# Tuning a minibinder against a GNAT family acetyltransferase

The target is a GNAT family acetyltransferase from Desulfobacterales.

Target sequence: MIRNACGSDCINLAALSLDVWLQTYSVDGICKESSTFALSTFTEEYFKQRLRDSKYRCLVFEDGMYIRGFTLINLESRFQSDVNGFEIEKLYVHSPFQGRGIGRKLLAEIKEQFGDRFWLYTWVRNKSVGFYEKCGFKNIGSYSFMFGADPIENHVFGYGGSS

Starting binder: SIEALLRRLYDSAPGSDSAEARRRFLDVLREEKRKGNGEALEENVDSLVGQFRQLQPGASWSEAKALIEAVLEER

All structures and binding outcomes here are computed, not measured.

## Helix 3 and the start of helix 4

The first trial makes Asp46→Ala/Gly50→Pro in the binder's helix 3. Asp46 rests against target Phe79 and hydrogen-bonds to Gln80, while Gly50 grazes target Tyr143 and Phe145. With these mutations in place, the binder appears to badly underperform the starting design, our reference. Pro50 meets Tyr143 and Phe145, but Ala46 makes no lasting contact, and binder Ser47 and Gln54 lose contacts too. Proline may distort the helix, compounding the lost hydrogen bond.

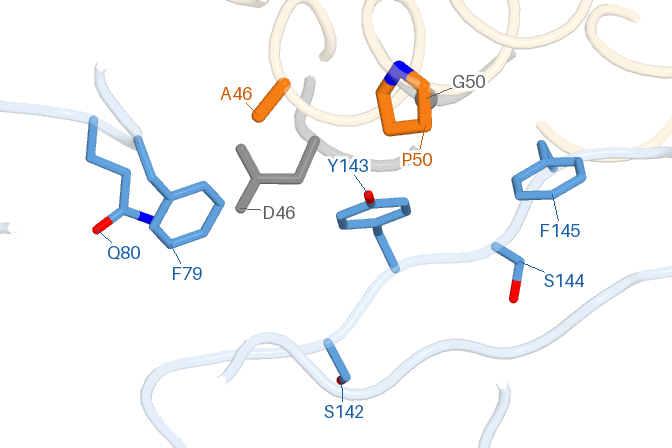
Asp46→Ala/Gly50→Pro near target Phe79, Gln80, Tyr143 and Phe145, with old side chains gray, new ones orange and target residues blue. Dashes in these pictures mark polar contacts in a single prediction; the text counts only contacts that most of the models share.

Next is Ser47→Ile/Ser60→Arg. Ser47 hydrogen-bonds to the backbone of target Ser144, and Ser60, in the loop before helix 4, touches target Ser77. The pair is expected to lower affinity sharply, and no reliable complex emerges. Isoleucine's side chain cannot hydrogen-bond, and arginine may be too big for the loop site.

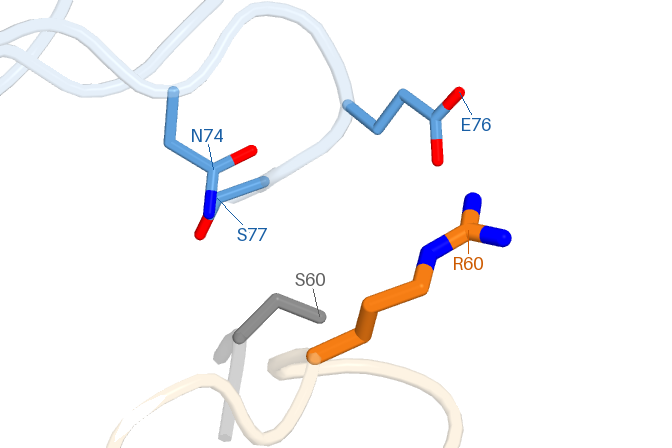
Ser60→Arg beside target Asn74, Glu76 and Ser77.

Gly50→Phe/Arg53→Trp replaces the glycine near target Tyr143 and Phe145, and an arginine that forms a salt bridge with target Glu87. Against the reference, this variant loses heavily on predicted affinity. Its placement is uncertain, but the rings may crowd the interface, and tryptophan cannot supply the missing charge.

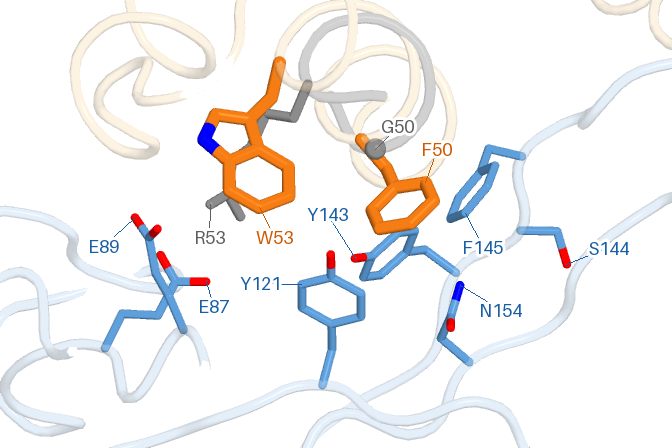
Gly50→Phe/Arg53→Trp laid onto the earlier design's pose, near target Glu87, Tyr143 and Phe145.

Ser47→Asn/Ser62→Thr changes serines that hydrogen-bond to the target's backbone, at Ser144 and Glu76 respectively. Per the model, the pair probably enhances recognition of the target, and it becomes the reference. Asn47 keeps the Ser144 bond, while Thr62, in helix 4, bonds to the backbone of both Glu76 and Arg78. That added bond could explain the gain, though either mutation may contribute.

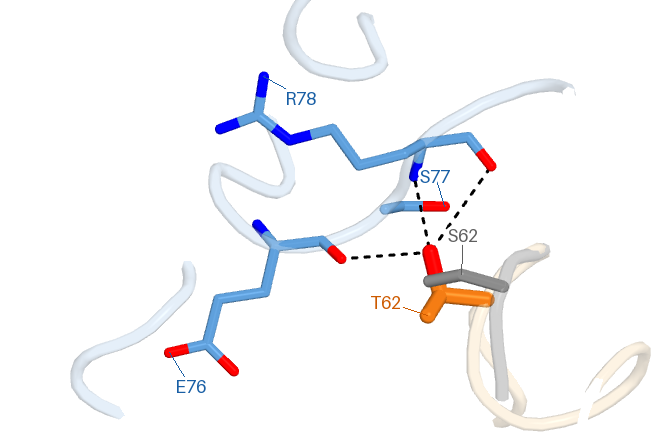
Ser62→Thr beside target Glu76, Ser77 and Arg78.

## The periphery and the Phe145–Gly148 stretch

Val28→Ile/Glu73→Ala alters positions in helices 2 and 4 that have no persistent contact with the target. These mutations are expected to leave the complex essentially unchanged, so the reference stays. The new residues make no steady contact either, which likely explains the indifference.

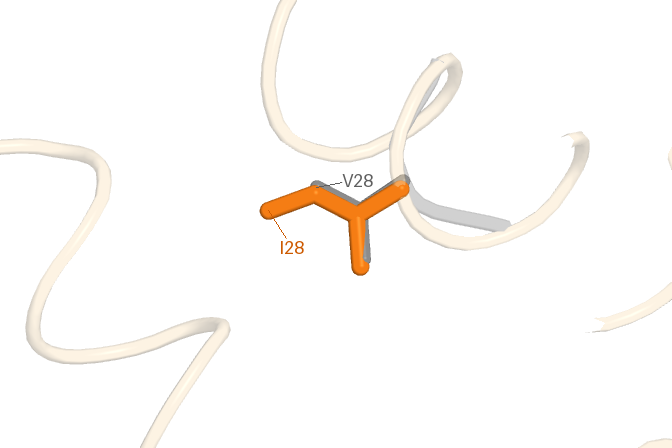
Val28→Ile, with no target residue close enough to draw.

The next trial is Gln51→Arg/Pro57→Val. Gln51 lies against target Phe145 and Met146 and hydrogen-bonds to the Met146 backbone, while the loop residue Pro57 brushes target Phe37 and Arg50. With this pair in place, the binder appears to fall far behind the reference, and the model cannot dock it convincingly. Arginine may not reproduce glutamine's fit, or the loop may need proline's rigidity.

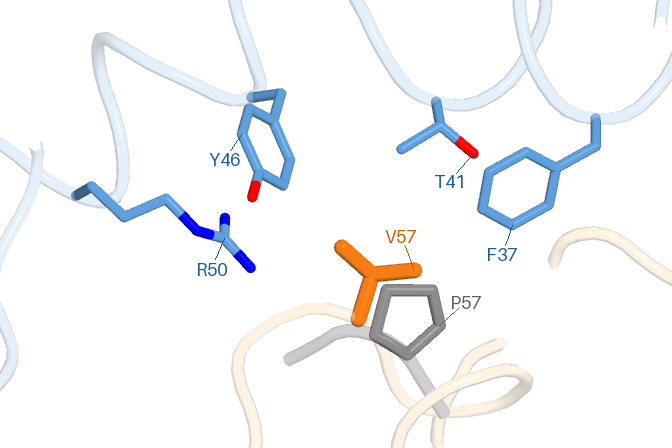
Pro57→Val near target Phe37, Thr41, Tyr46 and Arg50.

Glu3→Gln/Tyr10→Phe moves to helix 1. Glu3 skims target Met146 and Pro151. Tyr10 sits against target Met146, Phe147 and Gly148, hydrogen-bonding to Glu33 and the Gly148 backbone. The pair is expected to leave affinity about intact and is not kept. Phe10 loses those bonds but contacts Glu33, Phe147 and Gly148, while Gln3 settles against Met146. The ring may matter more than its hydroxyl, unless gains elsewhere mask a loss.

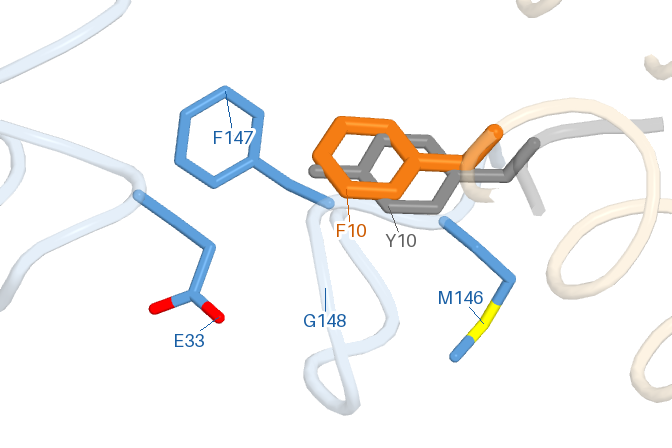
Tyr10→Phe among target Glu33, Met146, Phe147 and Gly148.

Glu3→Arg/Gln54→Leu revisits the lightly engaged Glu3 and changes a helix 3 glutamine that leans on target Phe145 and Phe147. Against the reference, this variant wins on predicted affinity and takes its place. Arg3 lies along Met146 and Pro151, and Leu54 adds target Phe37 to its aromatic neighbors. Binder Arg53 also picks up target Glu89, although Tyr10 loses its Met146 contact and Gly148 bond. Leucine plausibly suits this greasy patch better than a polar amide, but Arg3 may share the credit.

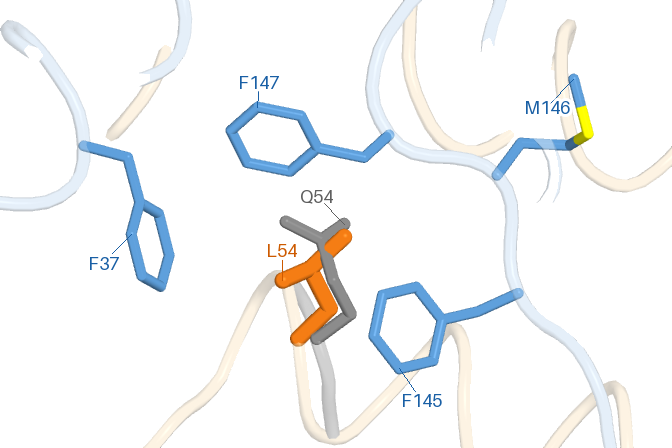
Gln54→Leu facing target Phe37, Phe145, Met146 and Phe147.

Asn47→Val/Leu54→Ile replaces the asparagine bonded to target Ser144 and the leucine in that aromatic patch. Per the model, the pair probably impairs recognition severely, leaving no trustworthy binding arrangement. Valine cannot make the side-chain hydrogen bond, and both new residues branch at the beta carbon, which may sit poorly in this helix.

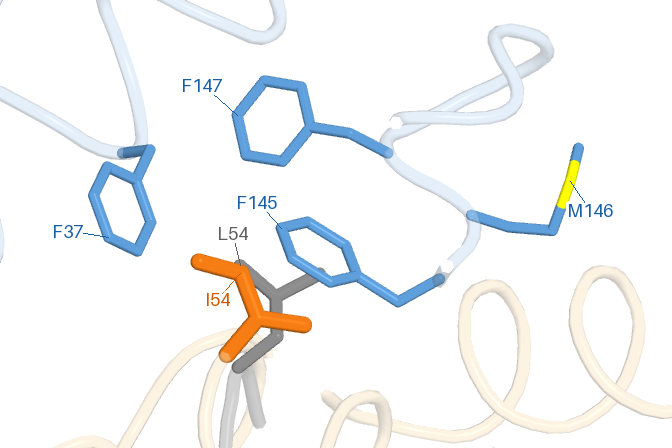
Leu54→Ile near target Phe37, Phe145 and Phe147.

## Around Ser144, Glu87 and Trp119

In Leu6→Arg/Arg53→Lys, the original leucine touches target Met146, and the original arginine pairs with target Glu87 and Glu89. These mutations are expected to weaken the complex greatly. Arg6 keeps Met146 and hydrogen-bonds to Ser144, and binder Asp17 gains a salt bridge to target Arg50, but Lys53 holds only Glu87. Lysine's compact charged tip may span the glutamates less well than arginine's broad one.

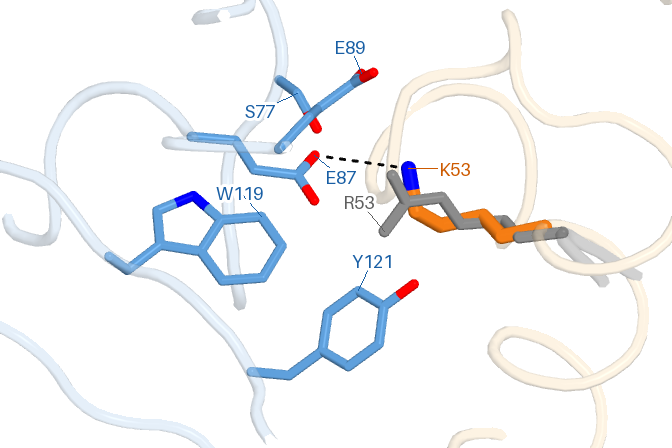
Arg53→Lys near target Glu87, Glu89, Trp119 and Tyr121.

Leu6→Arg/Asn47→Gln again replaces the leucine on target Met146, now along with the asparagine bonded to the Ser144 backbone. With these in place, the binder appears to perform far below the reference. Both new residues hydrogen-bond to Ser144, but position 47 no longer engages its backbone. Glutamine may be too long. Arg6 is also suspect, being common to this trial and the previous one, though it is never tested alone.

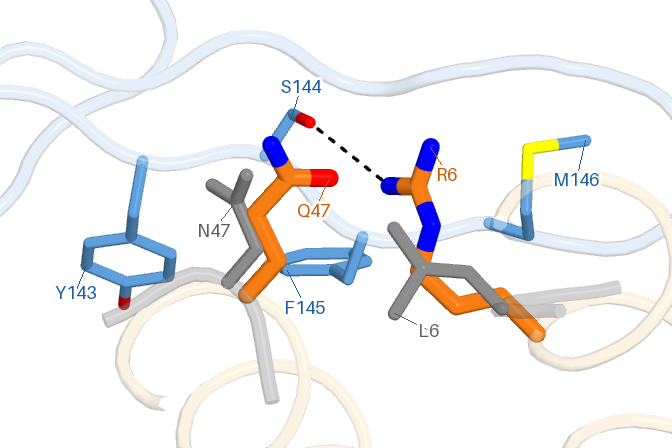
Leu6→Arg/Asn47→Gln beside target Ser144, Phe145 and Met146.

Tyr10→Ser/Trp61→Val exchanges aromatic residues for small ones. Tyr10 contacts target Glu33, Phe147 and Gly148. Trp61, in helix 4, nestles among target Arg78, Phe79, Trp119 and Tyr143, and its backbone bonds to Ser77. The pair is expected to cut affinity drastically, and no dependable pose is found. The smaller side chains probably leave too much surface unfilled.

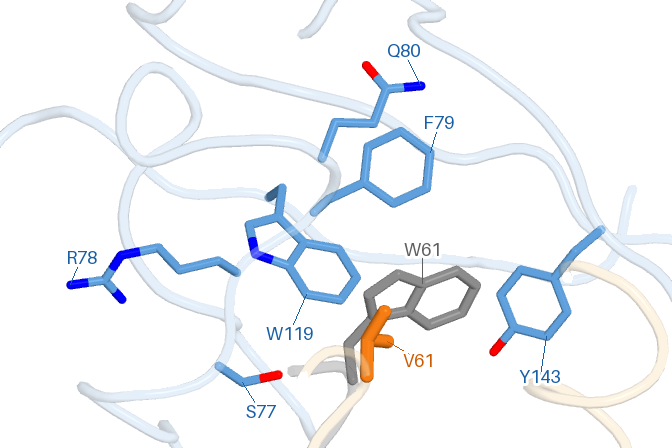
Trp61→Val among target Arg78, Phe79, Trp119 and Tyr143.

Arg53→Met/Ser60→Ala changes the partner of target Glu87 and Glu89 and the serine against target Ser77. Compared with the reference, the variant loses by a wide margin on predicted affinity. Met53 only grazes Tyr121, Ala60 hardly reaches Asn74 and Glu89, and binder Tyr10 slips off Glu33. The lost salt bridges are a likely cause, consistent with the other replacements of Arg53, though each came with a second mutation.

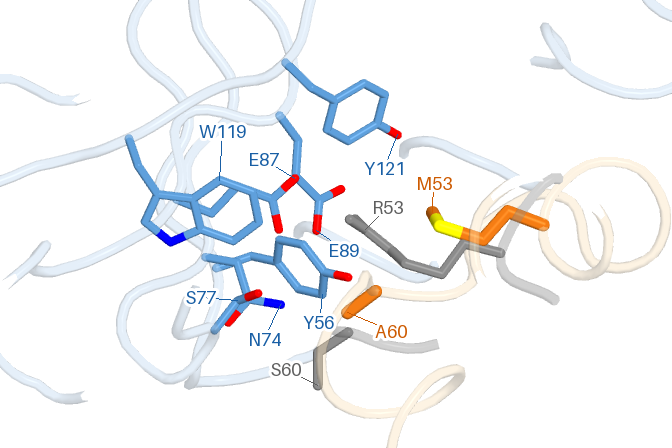
Arg53→Met/Ser60→Ala near target Ser77, Glu87, Glu89 and Tyr121.

## The Phe147 neighborhood and Gln80

Leu54→Phe/Lys65→Arg alters the leucine against target Phe37, Phe145 and Phe147, plus a helix 4 lysine just within reach of target Gln80. Per the model, this probably leaves recognition about intact, and the reference stands. Both new residues keep the same partners. The patch seems to accept a ring as readily as leucine.

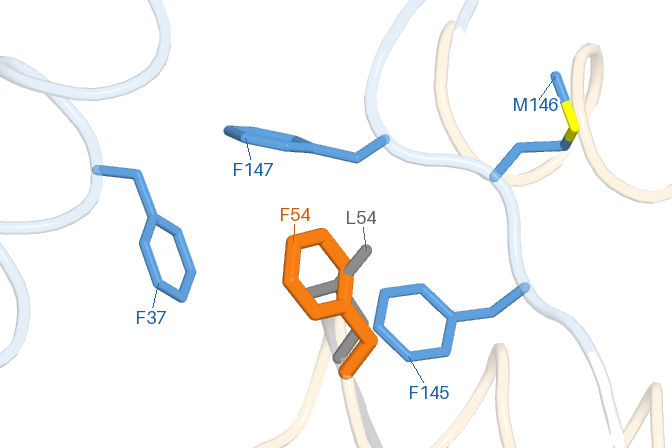
Leu54→Phe facing target Phe37, Phe145 and Phe147.

Arg3→Gln/Tyr10→Glu replaces the arginine along target Met146 and Pro151 and the tyrosine against target Glu33, Phe147 and Gly148. The pair is expected to weaken the complex. Gln3 barely reaches its neighbors, and Glu10 makes just a hydrogen bond to the Gly148 backbone. Lost packing is a plausible reason, and Glu33 may also repel the new negative charge.

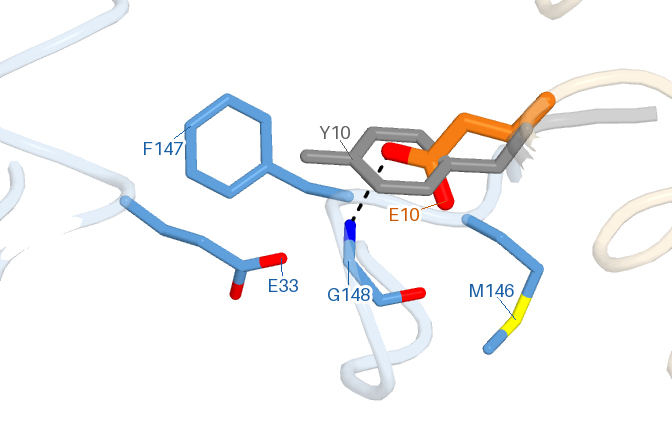
Tyr10→Glu near target Glu33, Phe147 and Gly148.

Tyr10→Ile/Asp46→Phe changes that same tyrosine and the aspartate hydrogen-bonded to target Gln80. With these mutations in place, the binder appears to trail the reference by far. Ile10 touches only Met146, and Phe46 lies against Phe79 and Gln80 without the hydrogen bond. Hydrophobic bulk seems a poor substitute for a flat ring at one site or a polar partner at the other.

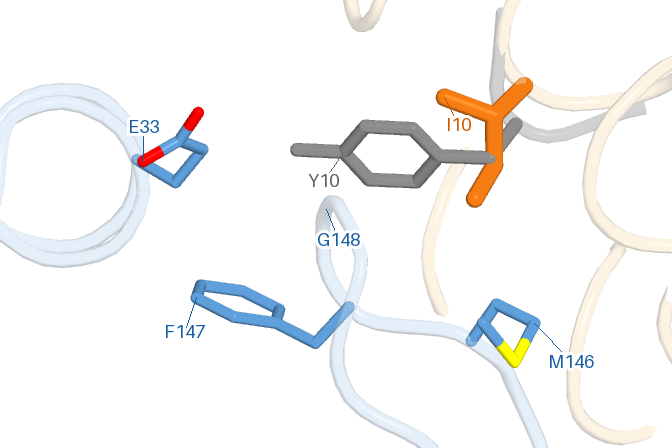
Tyr10→Ile near target Glu33, Met146, Phe147 and Gly148.

## What this target wants

The best design carries Glu3→Arg/Ser47→Asn/Gln54→Leu/Ser62→Thr. It is predicted to bind better than the start, with a confidently modelled interface.

Final binder: SIRALLRRLYDSAPGSDSAEARRRFLDVLREEKRKGNGEALEENVDNLVGQFRLLQPGASWTEAKALIEAVLEER

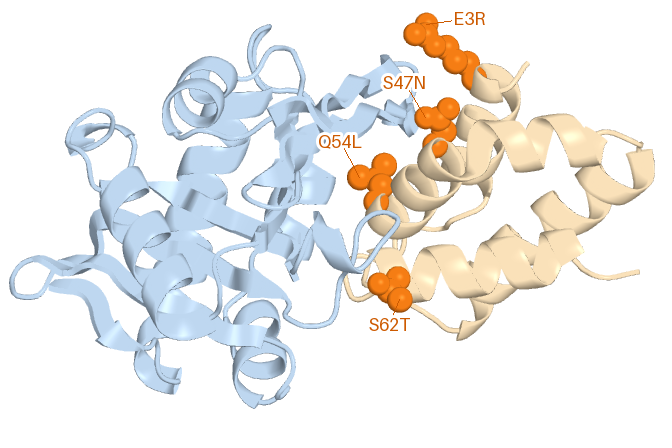
The final complex, with the target pale blue, the binder pale orange and side chains that differ from the start as orange spheres.

Because mutations come in pairs, preferences at single positions are inferences. For packing, the predictions favor leucine or phenylalanine at binder position 54, against target Phe37, Phe145 and Phe147. They also favor an aromatic ring at 10 beside target Phe147, and tryptophan at 61 against target Phe79, Trp119 and Tyr143. Binder Arg3, Leu6 and Arg7 cover target Met146.

The favored polar contacts run from binder Arg53 to target Glu87 and Glu89, and from binder Asp46 to target Gln80. Binder Asn47, Gln51 and Thr62 hydrogen-bond to the target's backbone, at Ser144, Met146 and the Glu76–Arg78 loop respectively.

The predictions argue against shrinking the aromatic anchors, replacing Arg53 or Asp46, putting arginine at 6, or putting glutamine or a branched hydrophobic residue at 47. Gly50, Gln51, Pro57 and Ser60 also look safest left alone.